Interviewer: What surface of the target does this binder cover?

Designer: The target is a PUA domain-containing protein from Thermoplasmatales. The binder, an 89-residue miniprotein, lays a four-stranded sheet across a patch of helices, strands and loops, where aromatic rings sit among polar and charged groups. All the structures and outcomes here are computed, and none is measured.

Interviewer: The target sequence is: MTSKHFISKKEAKRIWEAMARYGIDITGESLEVAAQKSASAYYIGGKPMVFQAGDLIPSVYLLNYRNPSRNIVTVDEGAEPHILNGSDLFAPGIVSMDDSIRKGDMIFVKSSKGYFIAVGMAEMDAGEVMATKRGKAARIIHFPGDELIRAFP

The starting binder is: MKIVWKIFPAQNGYMLSLLASFKDLEKMKEKEKEVKEFLEEKQKELPDDVLLAEVEIDEETLILFAMAWTLQKQTAEDLAKGIQEIARS

Folding the sequences together gives this model.
């Protein structure tokens, strides 16, 4: 990991606006960036809040710091341990999900206890998931203790 | 042994993140088990405060990672202290 350094307001605005698409409000926050291999992390207050690893991915820290208002998928208690370990999300484990979610969308996995526990990429439209209750609903791309969390302490 | 930990406010409580570096894989596996048991006991004792807790290890880097969500900041601090005591014992 490279040394952290503050980024320009112009570059910070790019990150703020990207997060705002999900209702995650970090407008005005000062950001530091660090890089490791092919990924980067943007820090708020010394904590890694946004990863850039192809996509801009809000960390589980950010999701709980400033809750998203869109693309939320809530899972049952039985699914929680598997999601926390990075297992993909299957339709039977879903309690509810935003109707607007379409295949390819980034989604934010919320536990039945109200905490955000992972980020995924939808593999099915919300309508298909809730109508069939069958299949792989999302691939998990970020979870606690994953390579991103360990690379950017 | 090096331990780095942080607690930060969330909209619905506090999050503890803790990383501990080990020099011995078998010692780390022993401590992972002890930390897991400690966190499970705390969740049973304080079910309305310690809402989620997780511990994992990376055998390649010899790093133990622990994360917890609590309603009270003091509880997160107490968990951090307890994990450190176990890891260093």
């Amino acid at each position: 990991m490279t040394s952290k350094h503050f980024i320009s307001k112009k570059e910070a605005k790019r990150i703020w606006e990207a997060m705002a698409r999900y209702g995650i409000d970090i407008t005005g926050e000062s950001l530091e960036v660090a890089a490791q291999k092919s990924a980067s992390a943007y820090y708020i207050g010394g904590k890694p809040m946004v990863f850039q690893a192809g996509d801009l991915i809000p960390s589980v820290y950010l999701l709980n710091y400033r809750n998203p208002s869109r693309n939320i998928v809530t899972v049952d208690e039985g699914a929680e341990p598997h999601i926390l370990n990075g297992s993909d999300l299957f339709a039977p484990g879903i309690v509810s999900m935003d109707d607007s979610i379409r295949k390819g969308d980034m989604i934010f996995v919320k536990s039945s206890k109200g905490y955000f526990i992972a980020v995924g990429m939808a593999e099915m439209d919300a309508g298909e998931v809730m109508a069939t209750k069958r299949g792989k609903a999302a691939r998990i791309i970020h979870f606690p203790g994953d390579e991103l969390i360990r690379a950017f302490p | 042994m090096k331990i780095v930990w942080k607690i930060f406010p969330a909209q619905n409580g506090y999050m503890l993140s803790l990383l501990a570096s080990f020099k011995d894989l078998e010692k780390m596996k022993e401590k992972e088990k002890e930390v897991k048991e400690f966190l499970e006991e705390k969740q049973k004792e304080l079910p309305d405060d310690v809402l989620l807790a997780e511990v994992e290890i990376d055998e390649e880097t010899l790093i133990l990672f622990a994360m917890a969500w609590t309603l009270q900041k003091q509880t997160a601090e107490d968990l951090a202290k307890g994990i450190q005591e176990i890891a260093r014992s």

Each design is compared with its parent, the best so far. What does E54->K in the binder do?

Designer: Predicted affinity rises sharply. On strand 3, E54 hardly reaches the target's N85, whereas lysine hydrogen-bonds to the target backbone at L84 and P144. Backbone carbonyls accept hydrogen bonds, which lysine can donate and glutamate cannot, and that probably explains the gain. This design becomes the parent.

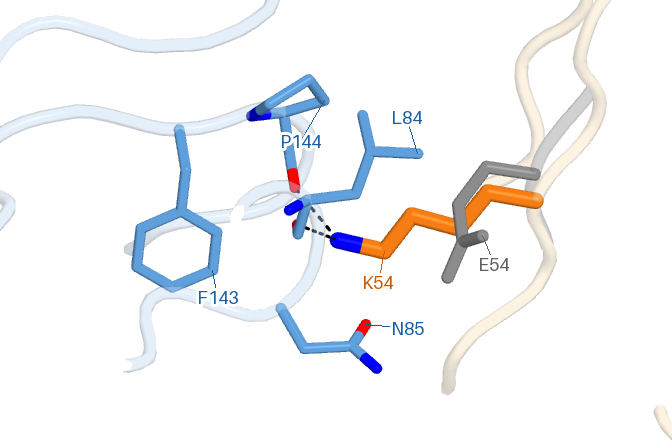
E54->K, with the old side chain in gray, the new one in orange, and target residues L84, N85, F143 and P144 in blue. Here and below, any dashes link polar atoms that lie close in one sampled model; the text goes by what most predictions agree on, which may be fewer bonds.

Interviewer: What about G13->F with L52->K?

Designer: The modelled interaction gets much weaker. In the parent, G13 grazes the target's Y115, and L52 rests against its E80 and K113. The new design has no reliable placement, so its contacts cannot be read. Either the added bulk or a positive charge near the target's K113 could be responsible.

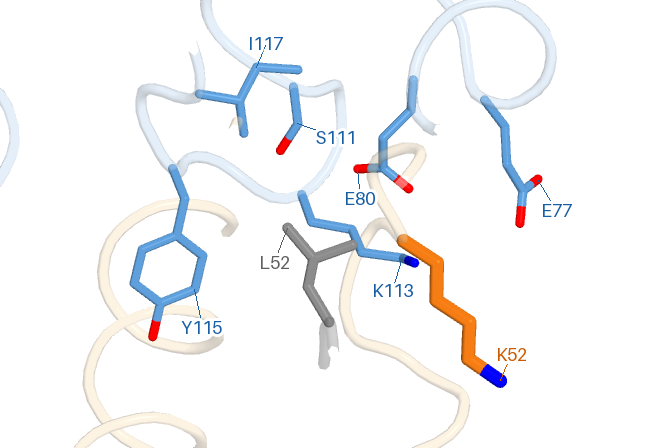
L52->K, laid onto the parent's pose, near target residues E80, K113 and Y115.

Interviewer: And W69->I, on strand 4?

Designer: Predicted affinity rises. Tryptophan touches the target's L84 and Y115, while isoleucine keeps only Y115. The contacts alone don't explain the gain, though a smaller hydrophobic side chain may let the sheet settle more comfortably. I69 joins K54 in the parent.

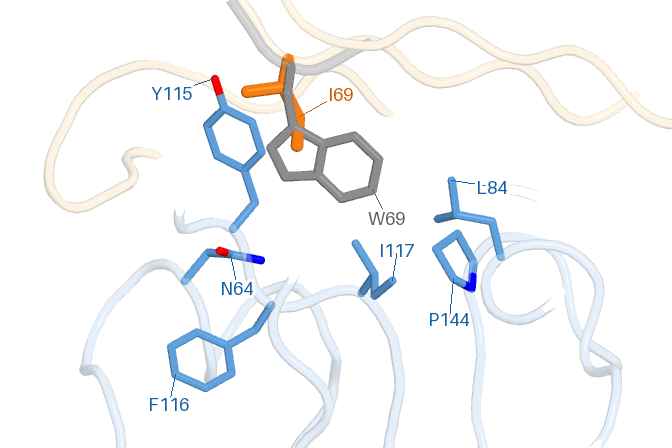
W69->I among target residues L84, Y115, I117 and P144.

Interviewer: On the same strand, what happens with F65->L?

Designer: It brings a large fall in predicted affinity. F65 lies against the target's P144, G145 and I149. Leucine loses the proline, and the binder's L19 and I63 both lose the target's R150. A flat ring seems to cover this proline and glycine surface better than a branched chain does.

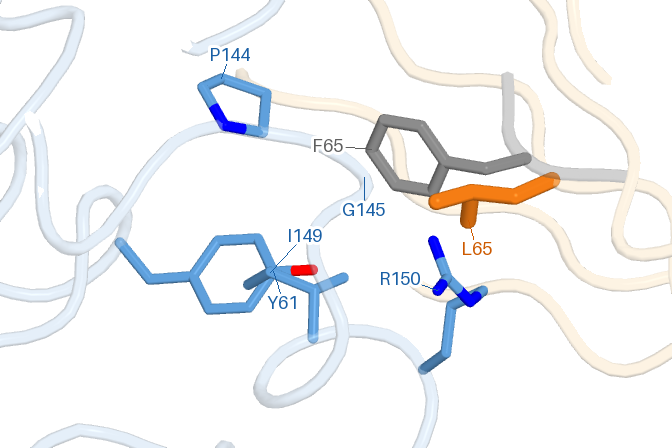
F65->L with target residues P144, G145, I149 and R150.

Interviewer: How does P9->Y with Q11->T fare?

Designer: The modelled interaction is far weaker. P9, on strand 1, sits against the target's Y65, which tyrosine only brushes. In the following loop, threonine keeps Q11's backbone hydrogen bond with the target's N64, but loses its bond to the Y65 backbone and its contact with N67. Both positions give something up, so the blame cannot be assigned.

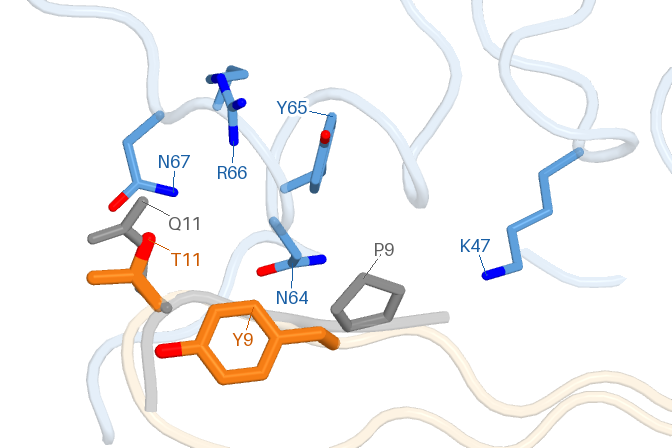
P9->Y and Q11->T beside target residues N64, Y65 and N67.

Interviewer: What comes of L52->V with T61->W?

Designer: Predicted affinity falls steeply. L52 touches the target's L84 in this parent, and the shorter valine meets Y115 instead. The binder's loop residue T61 just reaches the target's R150, while tryptophan finds no lasting partner. Lost reach at 52 or an awkward ring at 61 might each contribute.

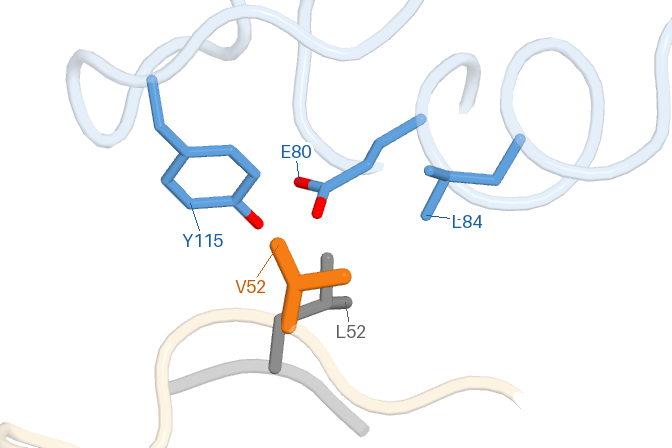
L52->V with target residues E80, L84 and Y115.

Interviewer: And L19->I, on strand 2?

Designer: The modelled interaction gets weaker. Leucine nestles against the target's R150 and P153, but isoleucine only skims I149 and R150. The two are equal in size, so branching closer to the backbone probably puts the carbons out of reach.

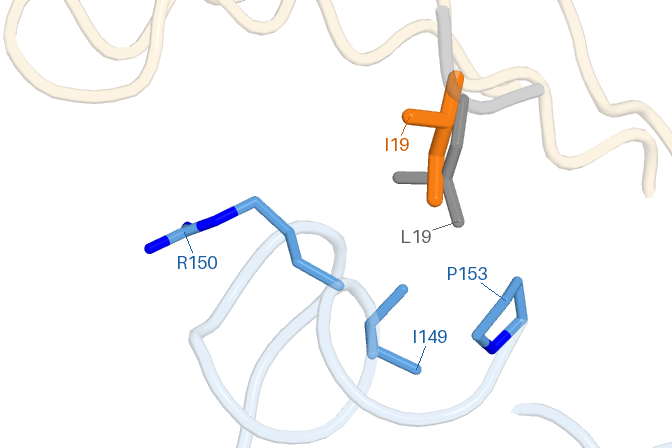
L19->I facing target residues I149, R150 and P153.

Interviewer: What do F8->W and P9->M do together?

Designer: Predicted affinity falls a long way. F8 fits against the target's K47, P48 and Y61, and tryptophan loses P48. Methionine gives up most of proline's contact with the target's Y65, and it also lacks proline's backbone rigidity. Either change could account for the result.

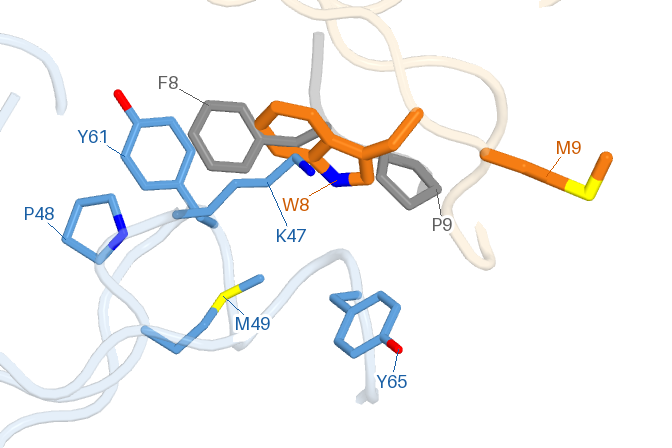
F8->W and P9->M with target residues K47, P48, Y61 and Y65.

Interviewer: How about K6->Y with K54->S?

Designer: That pair makes the modelled interaction much weaker. Position 6 trades a hydrogen bond to the target's G46 backbone for contact with K47. Serine at 54 touches the target's L84, but lysine's bonds to the L84 and P144 backbone, and in this parent to N85, disappear. That fits the value of a long donor at 54, although the change at 6 may also cost something.

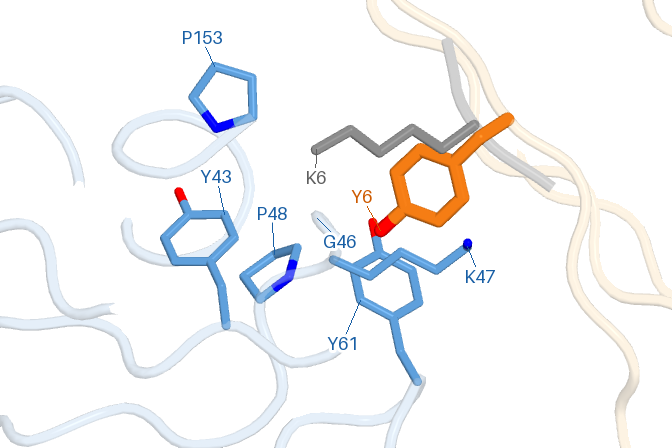
K6->Y near target residues G46, K47 and P48.

Interviewer: And I7->Y with I69->G?

Designer: Predicted affinity stays about level, and the parent is kept. Either residue at 7 only grazes the target's K47. Glycine at 69 nearly loses the target's Y115, but the binder's Y14 gains a backbone hydrogen bond to that tyrosine and M15 moves against it. Those contacts may compensate for the missing side chain.

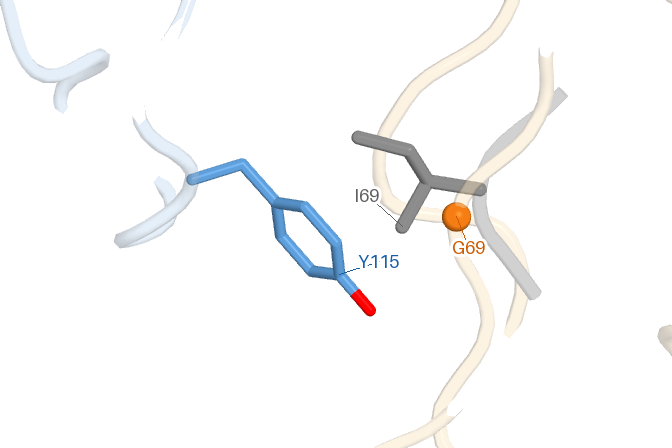
I69->G beside target residue Y115.

Interviewer: What happens with Q11->R and L52->N?

Designer: The modelled interaction weakens greatly. In the parent, Q11 engages the target's N64, Y65 and N67, and L52 leans on its L84. This design cannot be placed with confidence, so no new contacts explain the result. A charge in the loop or a polar group replacing leucine are both plausible causes.

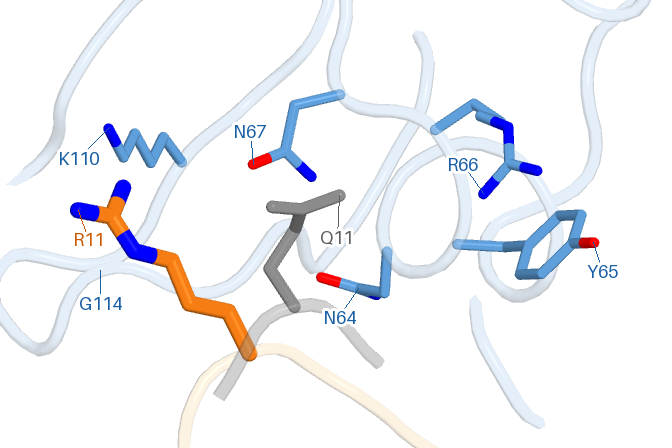
Q11->R with target residues N64, Y65, R66 and N67.

Interviewer: What does I69->F give?

Designer: Predicted affinity falls. Phenylalanine keeps isoleucine's contact with the target's Y115 and adds N64, so the contacts don't account for it. With tryptophan also behind isoleucine, and glycine tolerated in a paired change, the likely reading is that this position has little room for an aromatic ring.

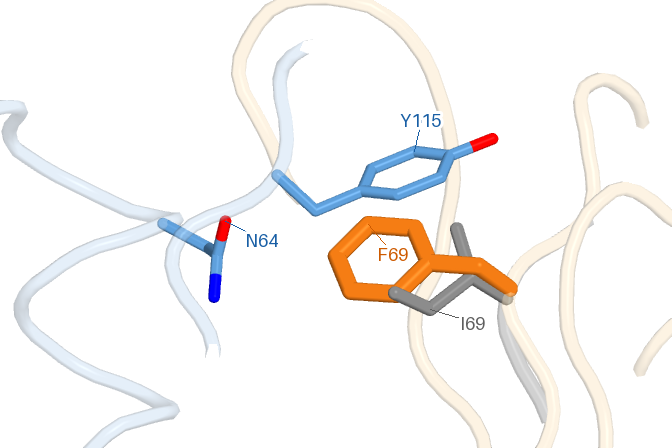
I69->F with target residues N64 and Y115.

Interviewer: And F65->W?

Designer: The modelled interaction becomes far weaker. Tryptophan retains the target's P144, G145 and I149, and even adds packing and a hydrogen bond with Y61. However, the binder's F8 loses the target's P48, and L19 and I63 again lose its R150. The larger ring may push the surrounding sheet out of position.

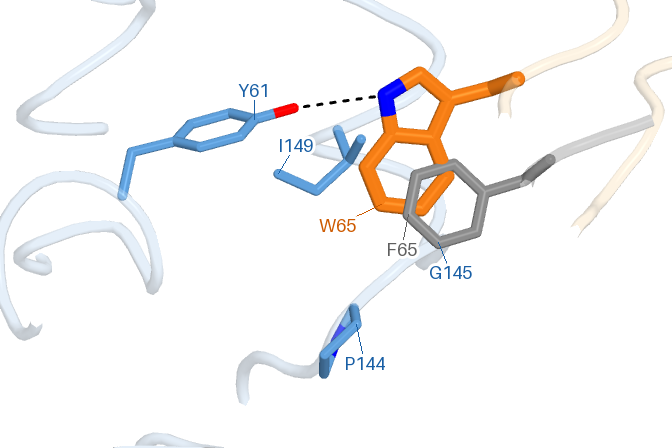
F65->W among target residues Y61, P144, G145 and I149.

Interviewer: How do L51->I and E56->S, both on strand 3, turn out?

Designer: The modelled interaction gets stronger. Isoleucine keeps leucine's contact with the target's Y115 and adds K113, while position 56 scarcely meets the target's N85 either way. The binder's Q11 also gains hydrogen bonds to the target's N64 and G114 backbone. A closer fit along this target loop may be the reason, but neither change can take the credit alone. Both pass into the parent.

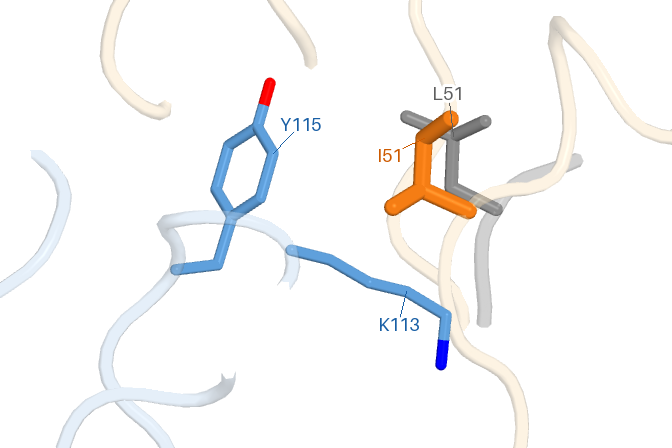
L51->I beside target residues K113 and Y115.

Interviewer: What about F8->Y?

Designer: Predicted affinity is essentially unchanged, so the parent keeps F8. Tyrosine holds the target's K47, P48 and Y61 but loses M49, and contacts elsewhere shift in both directions. The extra hydroxyl appears to be tolerated without helping.

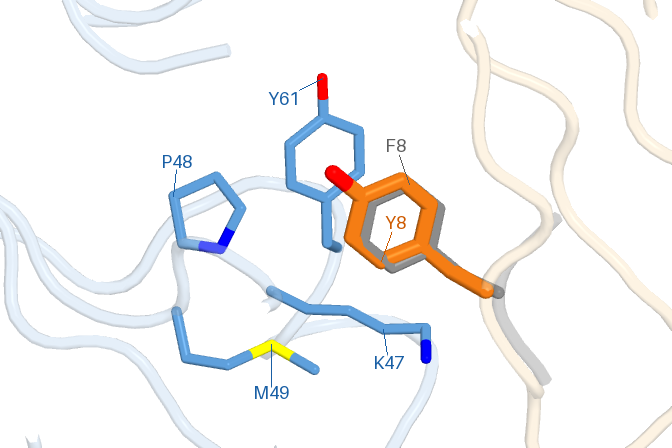
F8->Y with target residues K47, P48, M49 and Y61.

Interviewer: Which design comes out best overall?

Designer: The one carrying L51->I, E54->K, E56->S and W69->I. Its predicted affinity is far above that of the start, and its interface is modelled with confidence. Its sequence is: MKIVWKIFPAQNGYMLSLLASFKDLEKMKEKEKEVKEFLEEKQKELPDDVILAKVSIDEETLILFAMAITLQKQTAEDLAKGIQEIARS

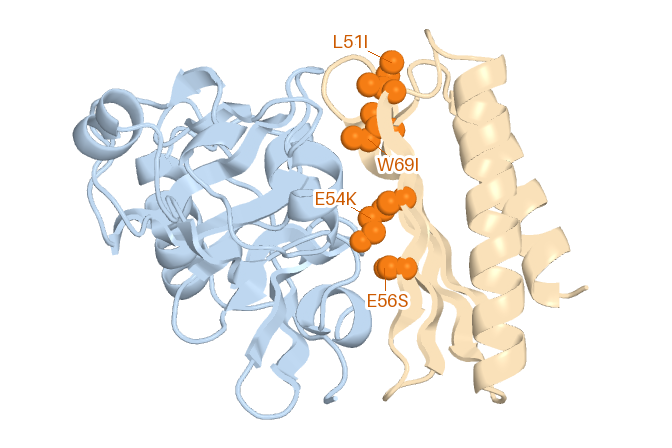
The whole final complex, with the target in pale blue, the binder in pale orange, and side chains that differ from the start as orange spheres.

Interviewer: So what does this target want from a binder?

Designer: The predictions favor a long hydrogen-bond donor, lysine, at binder position 54, reaching the target backbone at L84 and P144. They favor phenylalanine at 65 over the target's P144, G145 and I149, leucine at 19 against its R150 and P153, and a compact residue such as isoleucine at 69 beside its Y115. At 8, either phenylalanine or tyrosine suits the target's K47, P48 and Y61.

The case for the binder's K6, P9, Q11, I51, L52 and S56 is less certain, because it rests on paired changes. The clearest things to avoid are glutamate at 54, large rings at 69, leucine or tryptophan at 65, and isoleucine at 19. On this surface, the predictions favor a side chain that fits alongside its neighbours over one that simply touches more of the target.